The starting design is an antibody Fv, a paired heavy and light variable domain, directed at a DNA-binding protein from Weissella. It has no reliably predicted position on that target, so none of its residues can yet be assigned a partner. All structures and binding effects described here are computed, not measured.

Target sequence: MSRKVSEIKDRGLPMMNVSEVAACIFGRSVQNFSATIRYTSKFKREVPDMGNGNRSKYKRSDVLRFYKLRNWYD

Starting design: VH: QVQLVQSGAEVKKPGSSVKVSCKASGGTFSDYGISWVRQAPGQGLEWMGRIFPANGITNYAQKFQGRVTITADKSTSTAYMELSSLRSEDTAVYYCARDFIVPFNTGIYFEYWGQGTLVTVSS VL: DIQMTQSPSSVSASVGDRVTITCRASQGINNELAWYQQTPGKAPKLLIYAASSLQSGVPSRFSGSGSGTDFTLTISSLQPEDFATYYCQQGYIDTQTFGPGTKVDIK

This is the structural model for those sequences.
């Protein structure tokens, strides 16, 4: 199963990859995060993917702000 | 408000397939996962699978892998569940349910349910 | 898939009684468990999510507790409308699972 989140190390950089966001902030596998939060309208708007199309990158400040919202849906 | 309306009851022969629809209204369809849960007469709830319409990711219970196909049409806000190679033990009420996640909690839970669709498989 | 069990399979109780239903997961699921109530002929109704969080509109006589593998639903003072079957459900991994249900009959 499943939740291998404890194996992902947060690099501490201003730009996070999807594995760091899913595991280190949301406590989820990438698969689960992608199936629940990552592609919702609100996440996409509040935490824009700053990557080049092949590898997602997210601003740490945007991720943390979203995580602290009272509601993760529009 | 949020409402899930399912297609009507069906009577099917063994070996055939059934496709049940679930039209969602209220909220943004693609933002929420849709699960299918069935219940045979006098029996418990049995989760069959889930689709996340935003990206089309599906997950199926092991028991139904290979027989169930769950799809979504974002243009009509409708999810579908198709079960093939029907047997008499597939006679059940089939529910769709919309999931949600609350902040600071990572679990998948079902707040809104369709009215259920009776599928009867008989010779 | 995670296996879920419930105990007891059924219980008969009087109005005003305290009823306790337990649910056990085959592996740790943190607090990612829900409880549902189902009356005959109706879809299930969410009562409790995240092990102990009461869903809006659910009477305060319902409470949930537990974490890891062992969880409890408690009805503090059983009412006539609480006649129903209760299901736990893990939401921890990508494949969800319901418990087999506990039928509560009111004497």
């Amino acid at each position: 199963m499943s939740r291998k989140v404890s194996e992902i190390k947060d690099r501490g950089l201003p730009m996070m990859n999807v594995s760091e966001v899913a595991a280190c902030i949301f406590g989820r596998s990438v698969q689960n995060f992608s199936a629940t939060i990552r592609y919702t309208s609100k996440f996409k708007r509040e935490v824009p993917d700053m990557g080049n199309g092949n590898r997602s990158k997210y601003k740490r400040s945007d991720v943390l702000r979203f995580y602290k919202l009272r509601n993760w849906y529009d | 408000q949020v409402q899930l309306v399912q297609s009507g009851a069906e009577v099917k022969k063994p070996g055939s397939s059934v496709k049940v629809s679930c039209k969602a209204s209220g909220g943004t369809f693609s933002d929420y996962g849709i699960s299918w849960v069935r219940q045979a007469p006098g029996q418990g709830l049995e989760w069959m699978g889930r689709i996340f319409p935003a990206n089309g990711i599906t997950n199926y219970a092991q028991k139904f892998q290979g027989r169930v196909t769950i799809t979504a049409d974002k243009s009509t806000s409708t999810a579908y569940m198709e079960l093939s190679s029907l047997r008499s033990e597939d006679t059940a009420v089939y529910y769709c349910a919309r999931d949600f996640i609350v902040p600071f909690n990572t679990g998948i839970y079902f707040e809104y349910w369709g009215q259920g669709t009776l599928v009867t498989v008989s010779s | 898939d995670i296996q879920m069990t419930q105990s007891p399979s059924s219980v008969s109780a009087s109005v005003g009684d305290r009823v306790t239903i337990t649910c056990r997961a085959s592996q740790g699921i943190n607090n990612e468990l829900a409880w549902y109530q189902q009356t005959p002929g109706k879809a299930p109704k969410l009562l409790i999510y995240a092990a102990s969080s009461l869903q809006s509109g659910v009477p305060s006589r319902f409470s949930g507790s537990g974490s890891g593998t062992d969880f409890t639903l408690t009805i503090s003072s059983l009412q006539p409308e609480d006649f129903a079957t209760y299901y736990c459900q893990q939401g921890y991994i990508d494949t969800q699972t319901f418990g087999p249900g506990t039928k509560v009959d009111i004497k």

Residues are numbered sequentially along each chain, not by an antibody convention. Each mutant is made from the current lead, initially the starting design, and compared with it.

The first mutant, heavy Phe52→Asp, replaces an aromatic ring in CDR-H2 with a short, acidic side chain. In this variant, the binder's predicted hold on the target is weaker. Its placement remains uncertain, so contacts cannot explain the loss, and Phe52 stays.

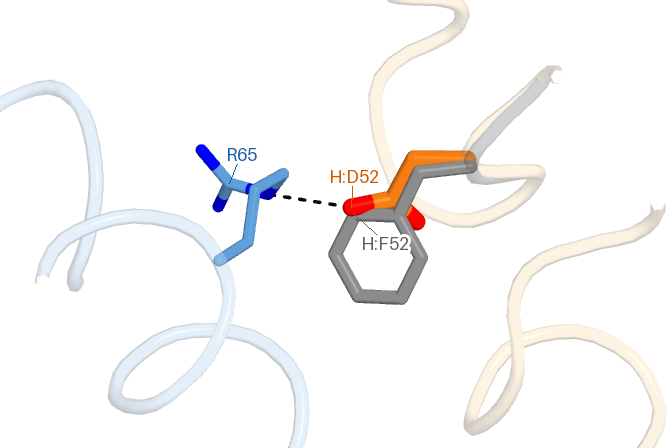
Heavy Phe52→Asp near target Arg65, with the old binder laid onto the new pose, the old side chain gray, the new one orange and target residues blue. The close-ups each come from a single predicted structure, whose polar contacts are dashed; the description keeps to bonds found in a majority of the models.

Heavy Ile57→Asp puts the same acid in place of a branched hydrocarbon further along CDR-H2. Calculations indicate that it disfavors complex formation, and Ile57 is kept. No dependable pose emerges, though in general aspartate is costly to bury without a polar partner.

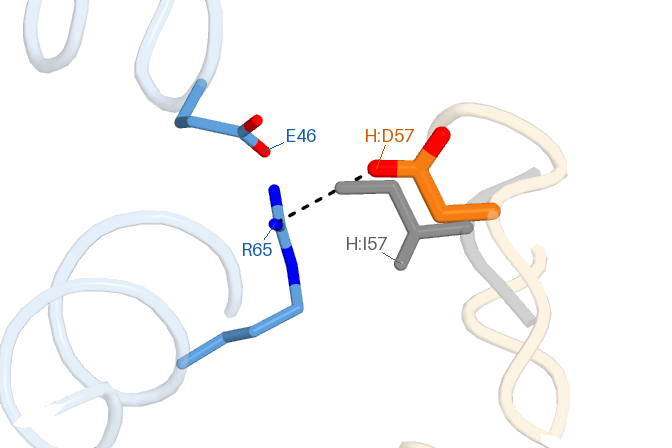
Heavy Ile57→Asp near target Glu46 and Arg65, with the old binder laid onto the new pose.

Heavy Phe104→Asp exchanges a ring in CDR-H3 for a negative charge. Here predicted binding suffers, and the edit is dropped. With the complex still unsettled, either the missing ring or the added charge could be responsible.

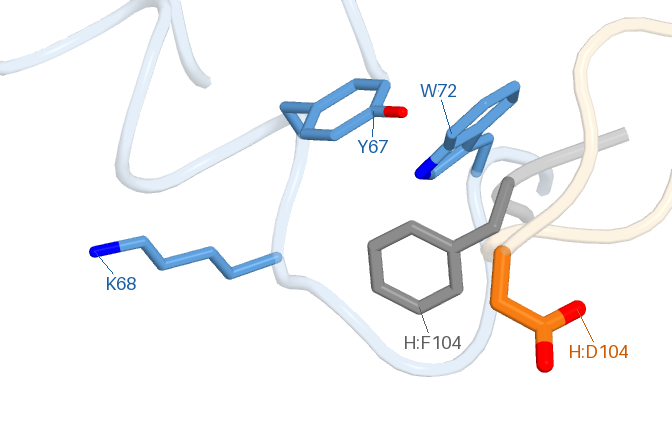
Heavy Phe104→Asp with target Tyr67, Lys68 and Trp72.

Heavy Arg50→Tyr removes a positive charge from CDR-H2 and installs a phenol ring. Compared with the current lead, this binder shows a computed loss of affinity. Its orientation is too doubtful to suggest why, and Arg50 remains.

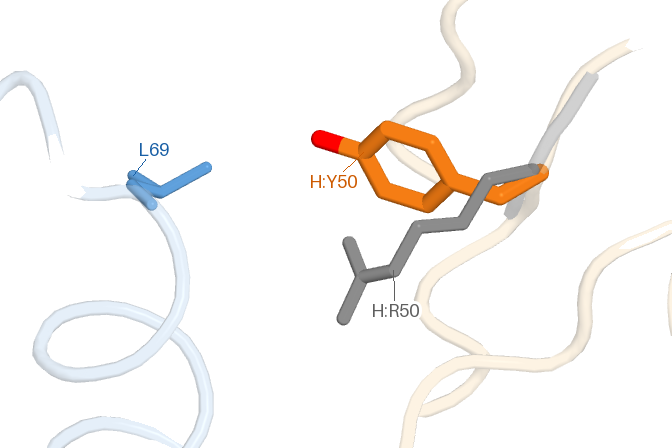
Heavy Arg50→Tyr near target Leu69, with the old binder laid onto the new pose.

In CDR-H1, heavy Asp31→His trades a carboxylate for a larger, mostly neutral imidazole. When this edit is applied, contact with the target is expected to weaken. The binder still finds no clear site, and the edit is set aside.

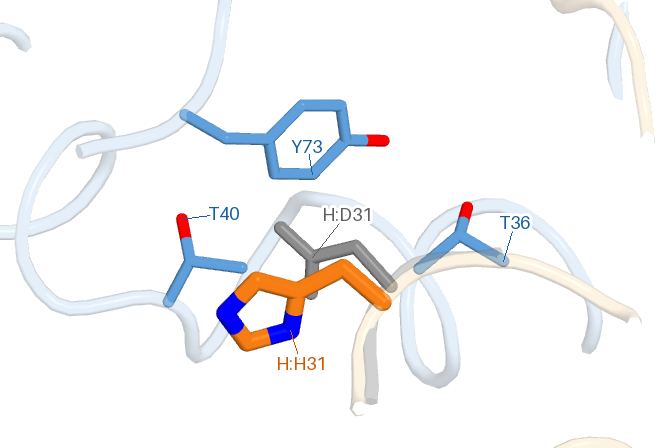
Heavy Asp31→His near target Thr36, Thr40 and Tyr73, with the old binder laid onto the new pose.

Heavy Asp31→Leu makes the same position nonpolar. The modelled hold on the target is weaker, again without a trustworthy pose, so Asp31 stays. Both replacements give up a small, charged hydrogen-bond acceptor, which may be what this position needs.

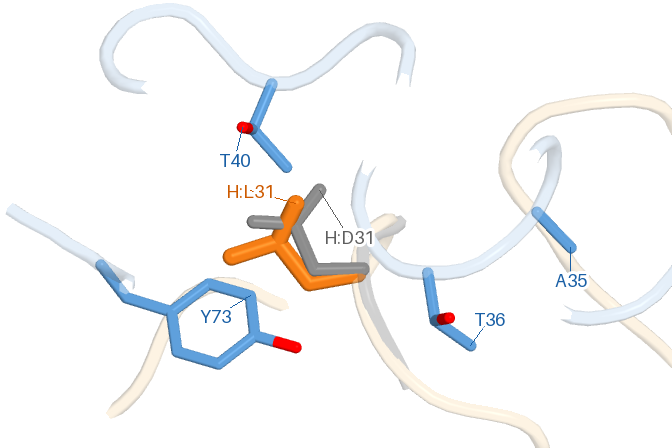
Heavy Asp31→Leu near target Ala35, Thr36, Thr40 and Tyr73, with the old binder laid onto the new pose.

Heavy Gly107→Asp adds a side chain where CDR-H3 has none. Calculations indicate that this disfavors the complex, and Gly107 is retained. No contacts can be assigned, but glycine permits backbone angles that other residues resist, so the cost may lie in loop shape.

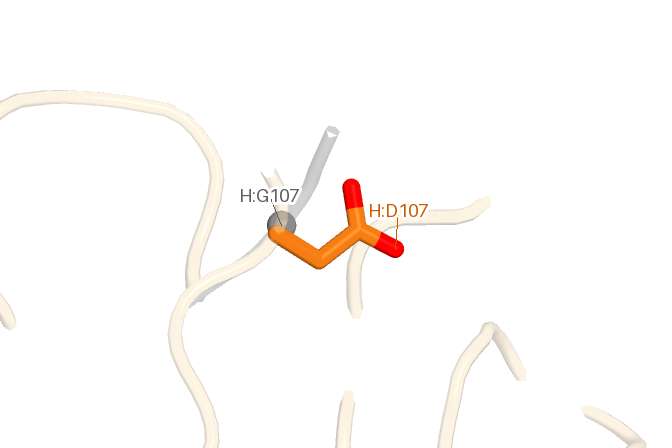
Heavy Gly107→Asp, with the old binder laid onto the new pose and no target residue close enough to draw.

Heavy Val102→Met replaces a compact hydrophobic residue in CDR-H3 with a longer, more flexible one. Binding is predicted to suffer. The placement is too uncertain to supply a reason, and Val102 stays.

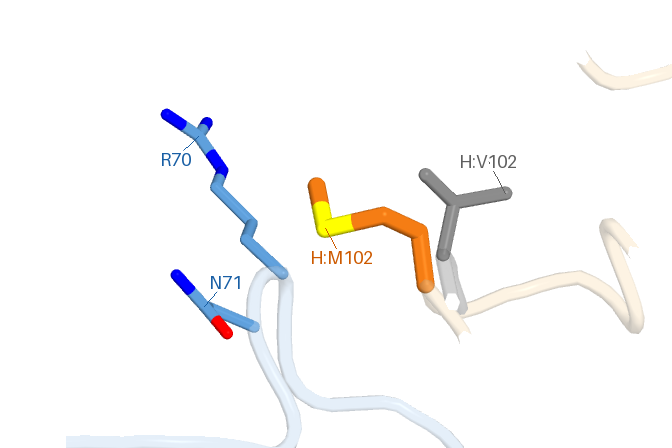
Heavy Val102→Met with target Arg70 and Asn71.

Next door, heavy Ile101→Gln turns a hydrocarbon into a polar amide. Relative to the current lead, the mutant shows a predicted loss of affinity and is discarded. Reduced hydrophobicity is one possible cause, although there is no firm pose to check it against.

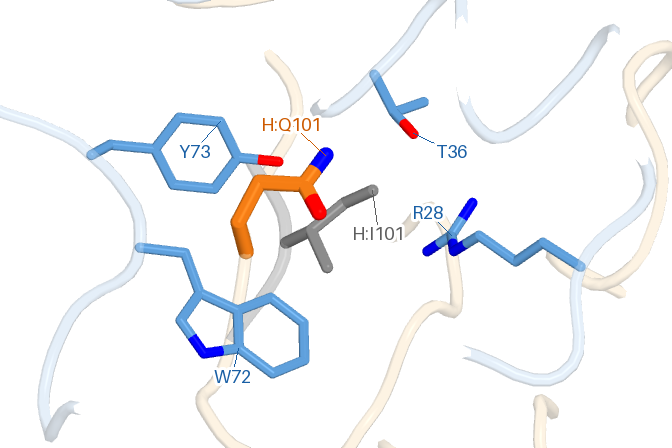
Heavy Ile101→Gln with target Arg28, Thr36, Trp72 and Tyr73.

Light Tyr92→Gln replaces an aromatic residue in CDR-L3 with a flexible amide. With this edit, modelled contact with the target should persist about unchanged. The binder's position is still unresolved, and the current lead keeps its tyrosine.

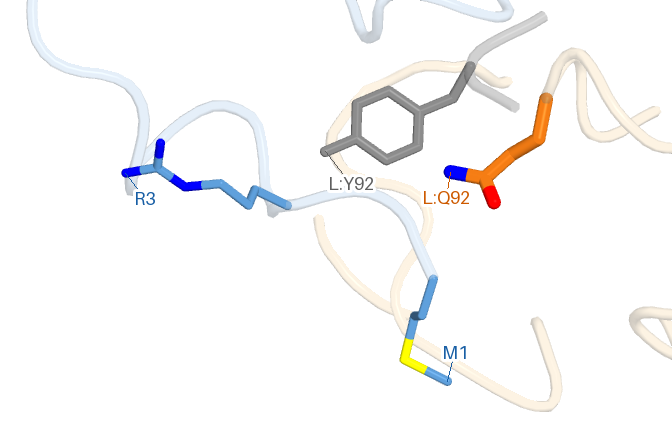
Light Tyr92→Gln with target Met1 and Arg3.

Heavy Ile101→Leu preserves size and hydrophobicity but moves the branch one carbon away from the backbone. The predicted hold on the target is weaker, the pose remains unclear, and Ile101 stays. Since leucine and glutamine both lose ground, isoleucine's particular shape may matter beyond its hydrophobicity.

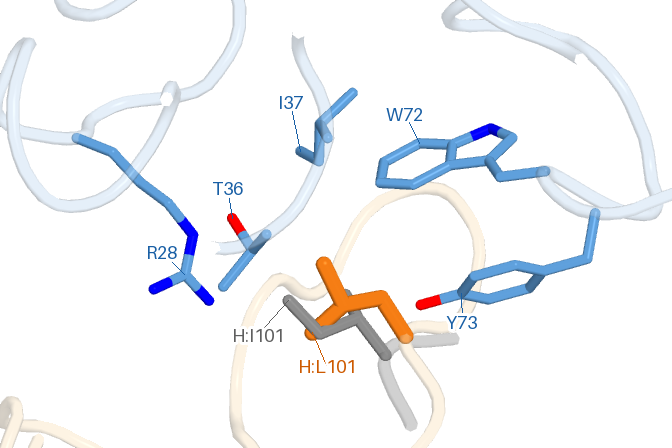
Heavy Ile101→Leu with target Arg28, Thr36, Ile37, Trp72 and Tyr73.

Heavy Ile108→Thr keeps that kind of branching in CDR-H3 while shortening the side chain and adding a hydroxyl. Calculations indicate that complex formation is disfavored, so Ile108 is kept. Lost nonpolar surface could be the cause, but no reliable contacts confirm it.

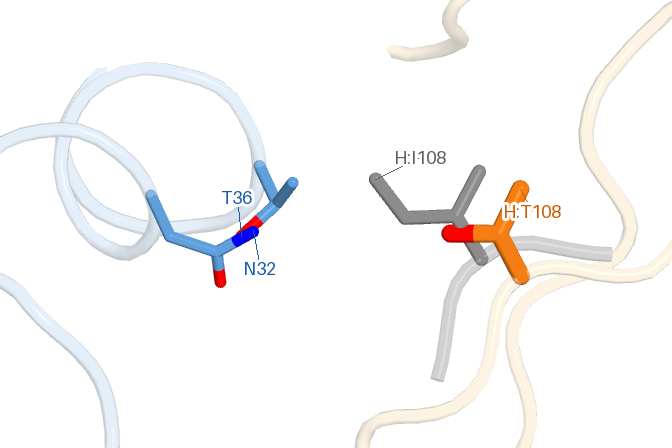
Heavy Ile108→Thr with target Asn32 and Thr36.

Heavy Phe104→Arg replaces the CDR-H3 ring, which has no established partner, with a long, positively charged side chain. Predicted binding improves greatly, and this mutant becomes the current lead.

The binder now has a defined pose. Heavy Arg104 hydrogen-bonds to the backbone of target Tyr67, Lys68 and Leu69, and lies against Tyr67 and Lys68. Here a target helix gives way to a loop, an arrangement that typically leaves carbonyl oxygens exposed. Arginine probably anchors the binder by donating hydrogen bonds to them. Phenylalanine cannot do so, and aspartate would face them with a negative charge, which fits its poorer result.

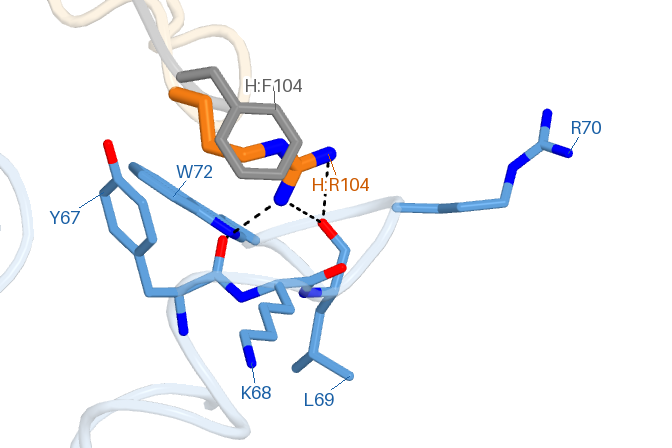
Heavy Phe104→Arg with target Tyr67, Lys68, Leu69, Arg70 and Trp72.

Light Tyr92→Asn is made on this new background, where the tyrosine rests against target Arg3 and hydrogen-bonds to it through the binder's backbone. Compared with the current lead, the mutant shows a predicted gain in affinity and takes its place.

Light Asn92 has no lasting contact with the target. Heavy Ile101 also loses its packing against target Ile37, and the backbone of heavy Thr106 loses a hydrogen bond to target Arg28. These losses do not explain the gain. Together with the neutral glutamine result, obtained on the earlier background, they suggest only that the ring is dispensable.

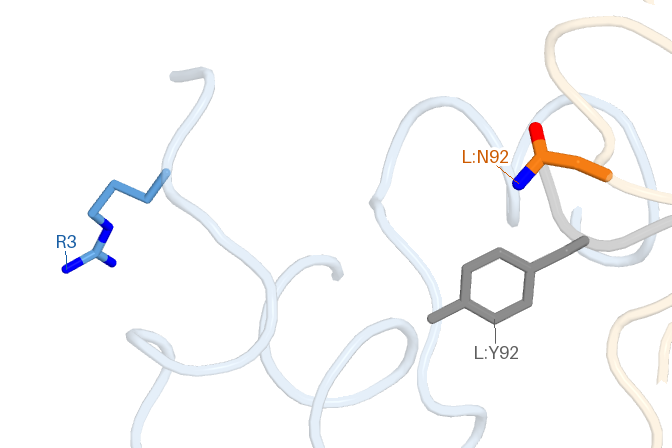
Light Tyr92→Asn with target Arg3.

Heavy Asn55→Ile alters a CDR-H2 residue that hydrogen-bonds to the backbone of target Ser34 and sits against target Tyr39. When this edit is applied, contact with the target is predicted to weaken sharply, and Asn55 is retained.

Heavy Ile55 touches target Ser34, Ala35 and Tyr39, but its side chain cannot form the hydrogen bond. Its heavy-chain neighbors lose contacts too: Arg50 its bond to the backbone of target Ala35, Phe52 its packing on target Ser34, and Ala54 its packing on target Tyr39. Elsewhere, heavy Tyr32 gains a bond to the backbone of target Asp74, and heavy Ile101 packs against target Tyr73, evidently without compensating. The small amide probably holds CDR-H2 in register with the target's helix.

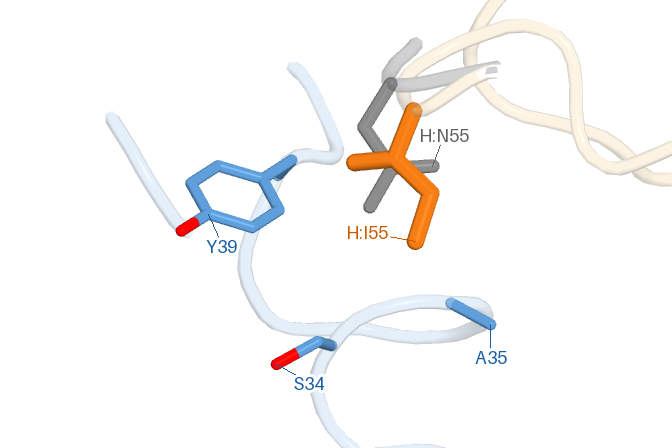
Heavy Asn55→Ile with target Ser34, Ala35 and Tyr39.

The best design overall carries heavy Phe104→Arg + light Tyr92→Asn. Its predicted binding is far better than that of the starting design, and its interface is modelled with moderate confidence.

Final design: VH: QVQLVQSGAEVKKPGSSVKVSCKASGGTFSDYGISWVRQAPGQGLEWMGRIFPANGITNYAQKFQGRVTITADKSTSTAYMELSSLRSEDTAVYYCARDFIVPRNTGIYFEYWGQGTLVTVSS VL: DIQMTQSPSSVSASVGDRVTITCRASQGINNELAWYQQTPGKAPKLLIYAASSLQSGVPSRFSGSGSGTDFTLTISSLQPEDFATYYCQQGNIDTQTFGPGTKVDIK

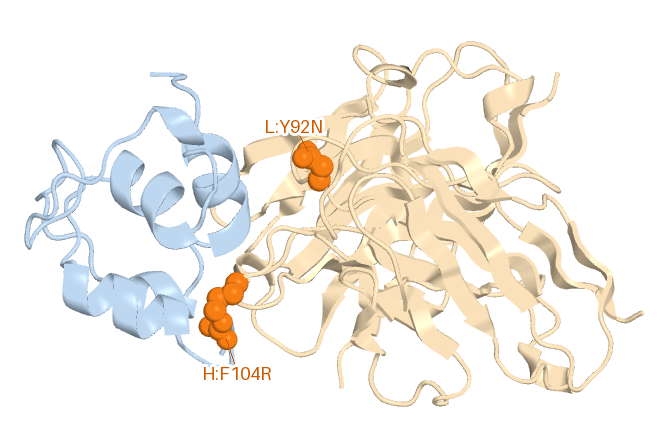
The whole final complex, with the target pale blue, the binder pale orange and the side chains that differ from the start as orange spheres.

For this target, the predictions favor hydrogen-bond donors that reach its exposed backbone. Heavy position 104 prefers a long, positive donor: in the final model, arginine bonds to the backbone of target Tyr67 and Leu69. Heavy position 55 prefers a small amide directed at the backbone of target Ser34, while heavy Arg50 reaches that of Ala35.

Nonpolar packing surrounds these bonds. Heavy Phe52 covers target Ser34, Ala35, Thr36 and Tyr39, with heavy Ile57 alongside. Heavy Ile101, heavy Ile108 and light Ile93 converge on target Thr36, and heavy Ile101 and Pro103 meet target Trp72. Heavy Asp31 hydrogen-bonds to target Ser41 and is preferred to histidine or leucine despite the nearby like charge of target Asp74. Light position 92 needs no steady contact and does well with asparagine.

The predictions argue most strongly against replacing the amide at heavy 55 with a hydrophobic branch. They also discourage aspartate at heavy 52, 57, 104 and 107, and the replacements tried at heavy 50, 101, 102 and 108, although those comparisons come from designs without a settled pose and are less secure as structural lessons.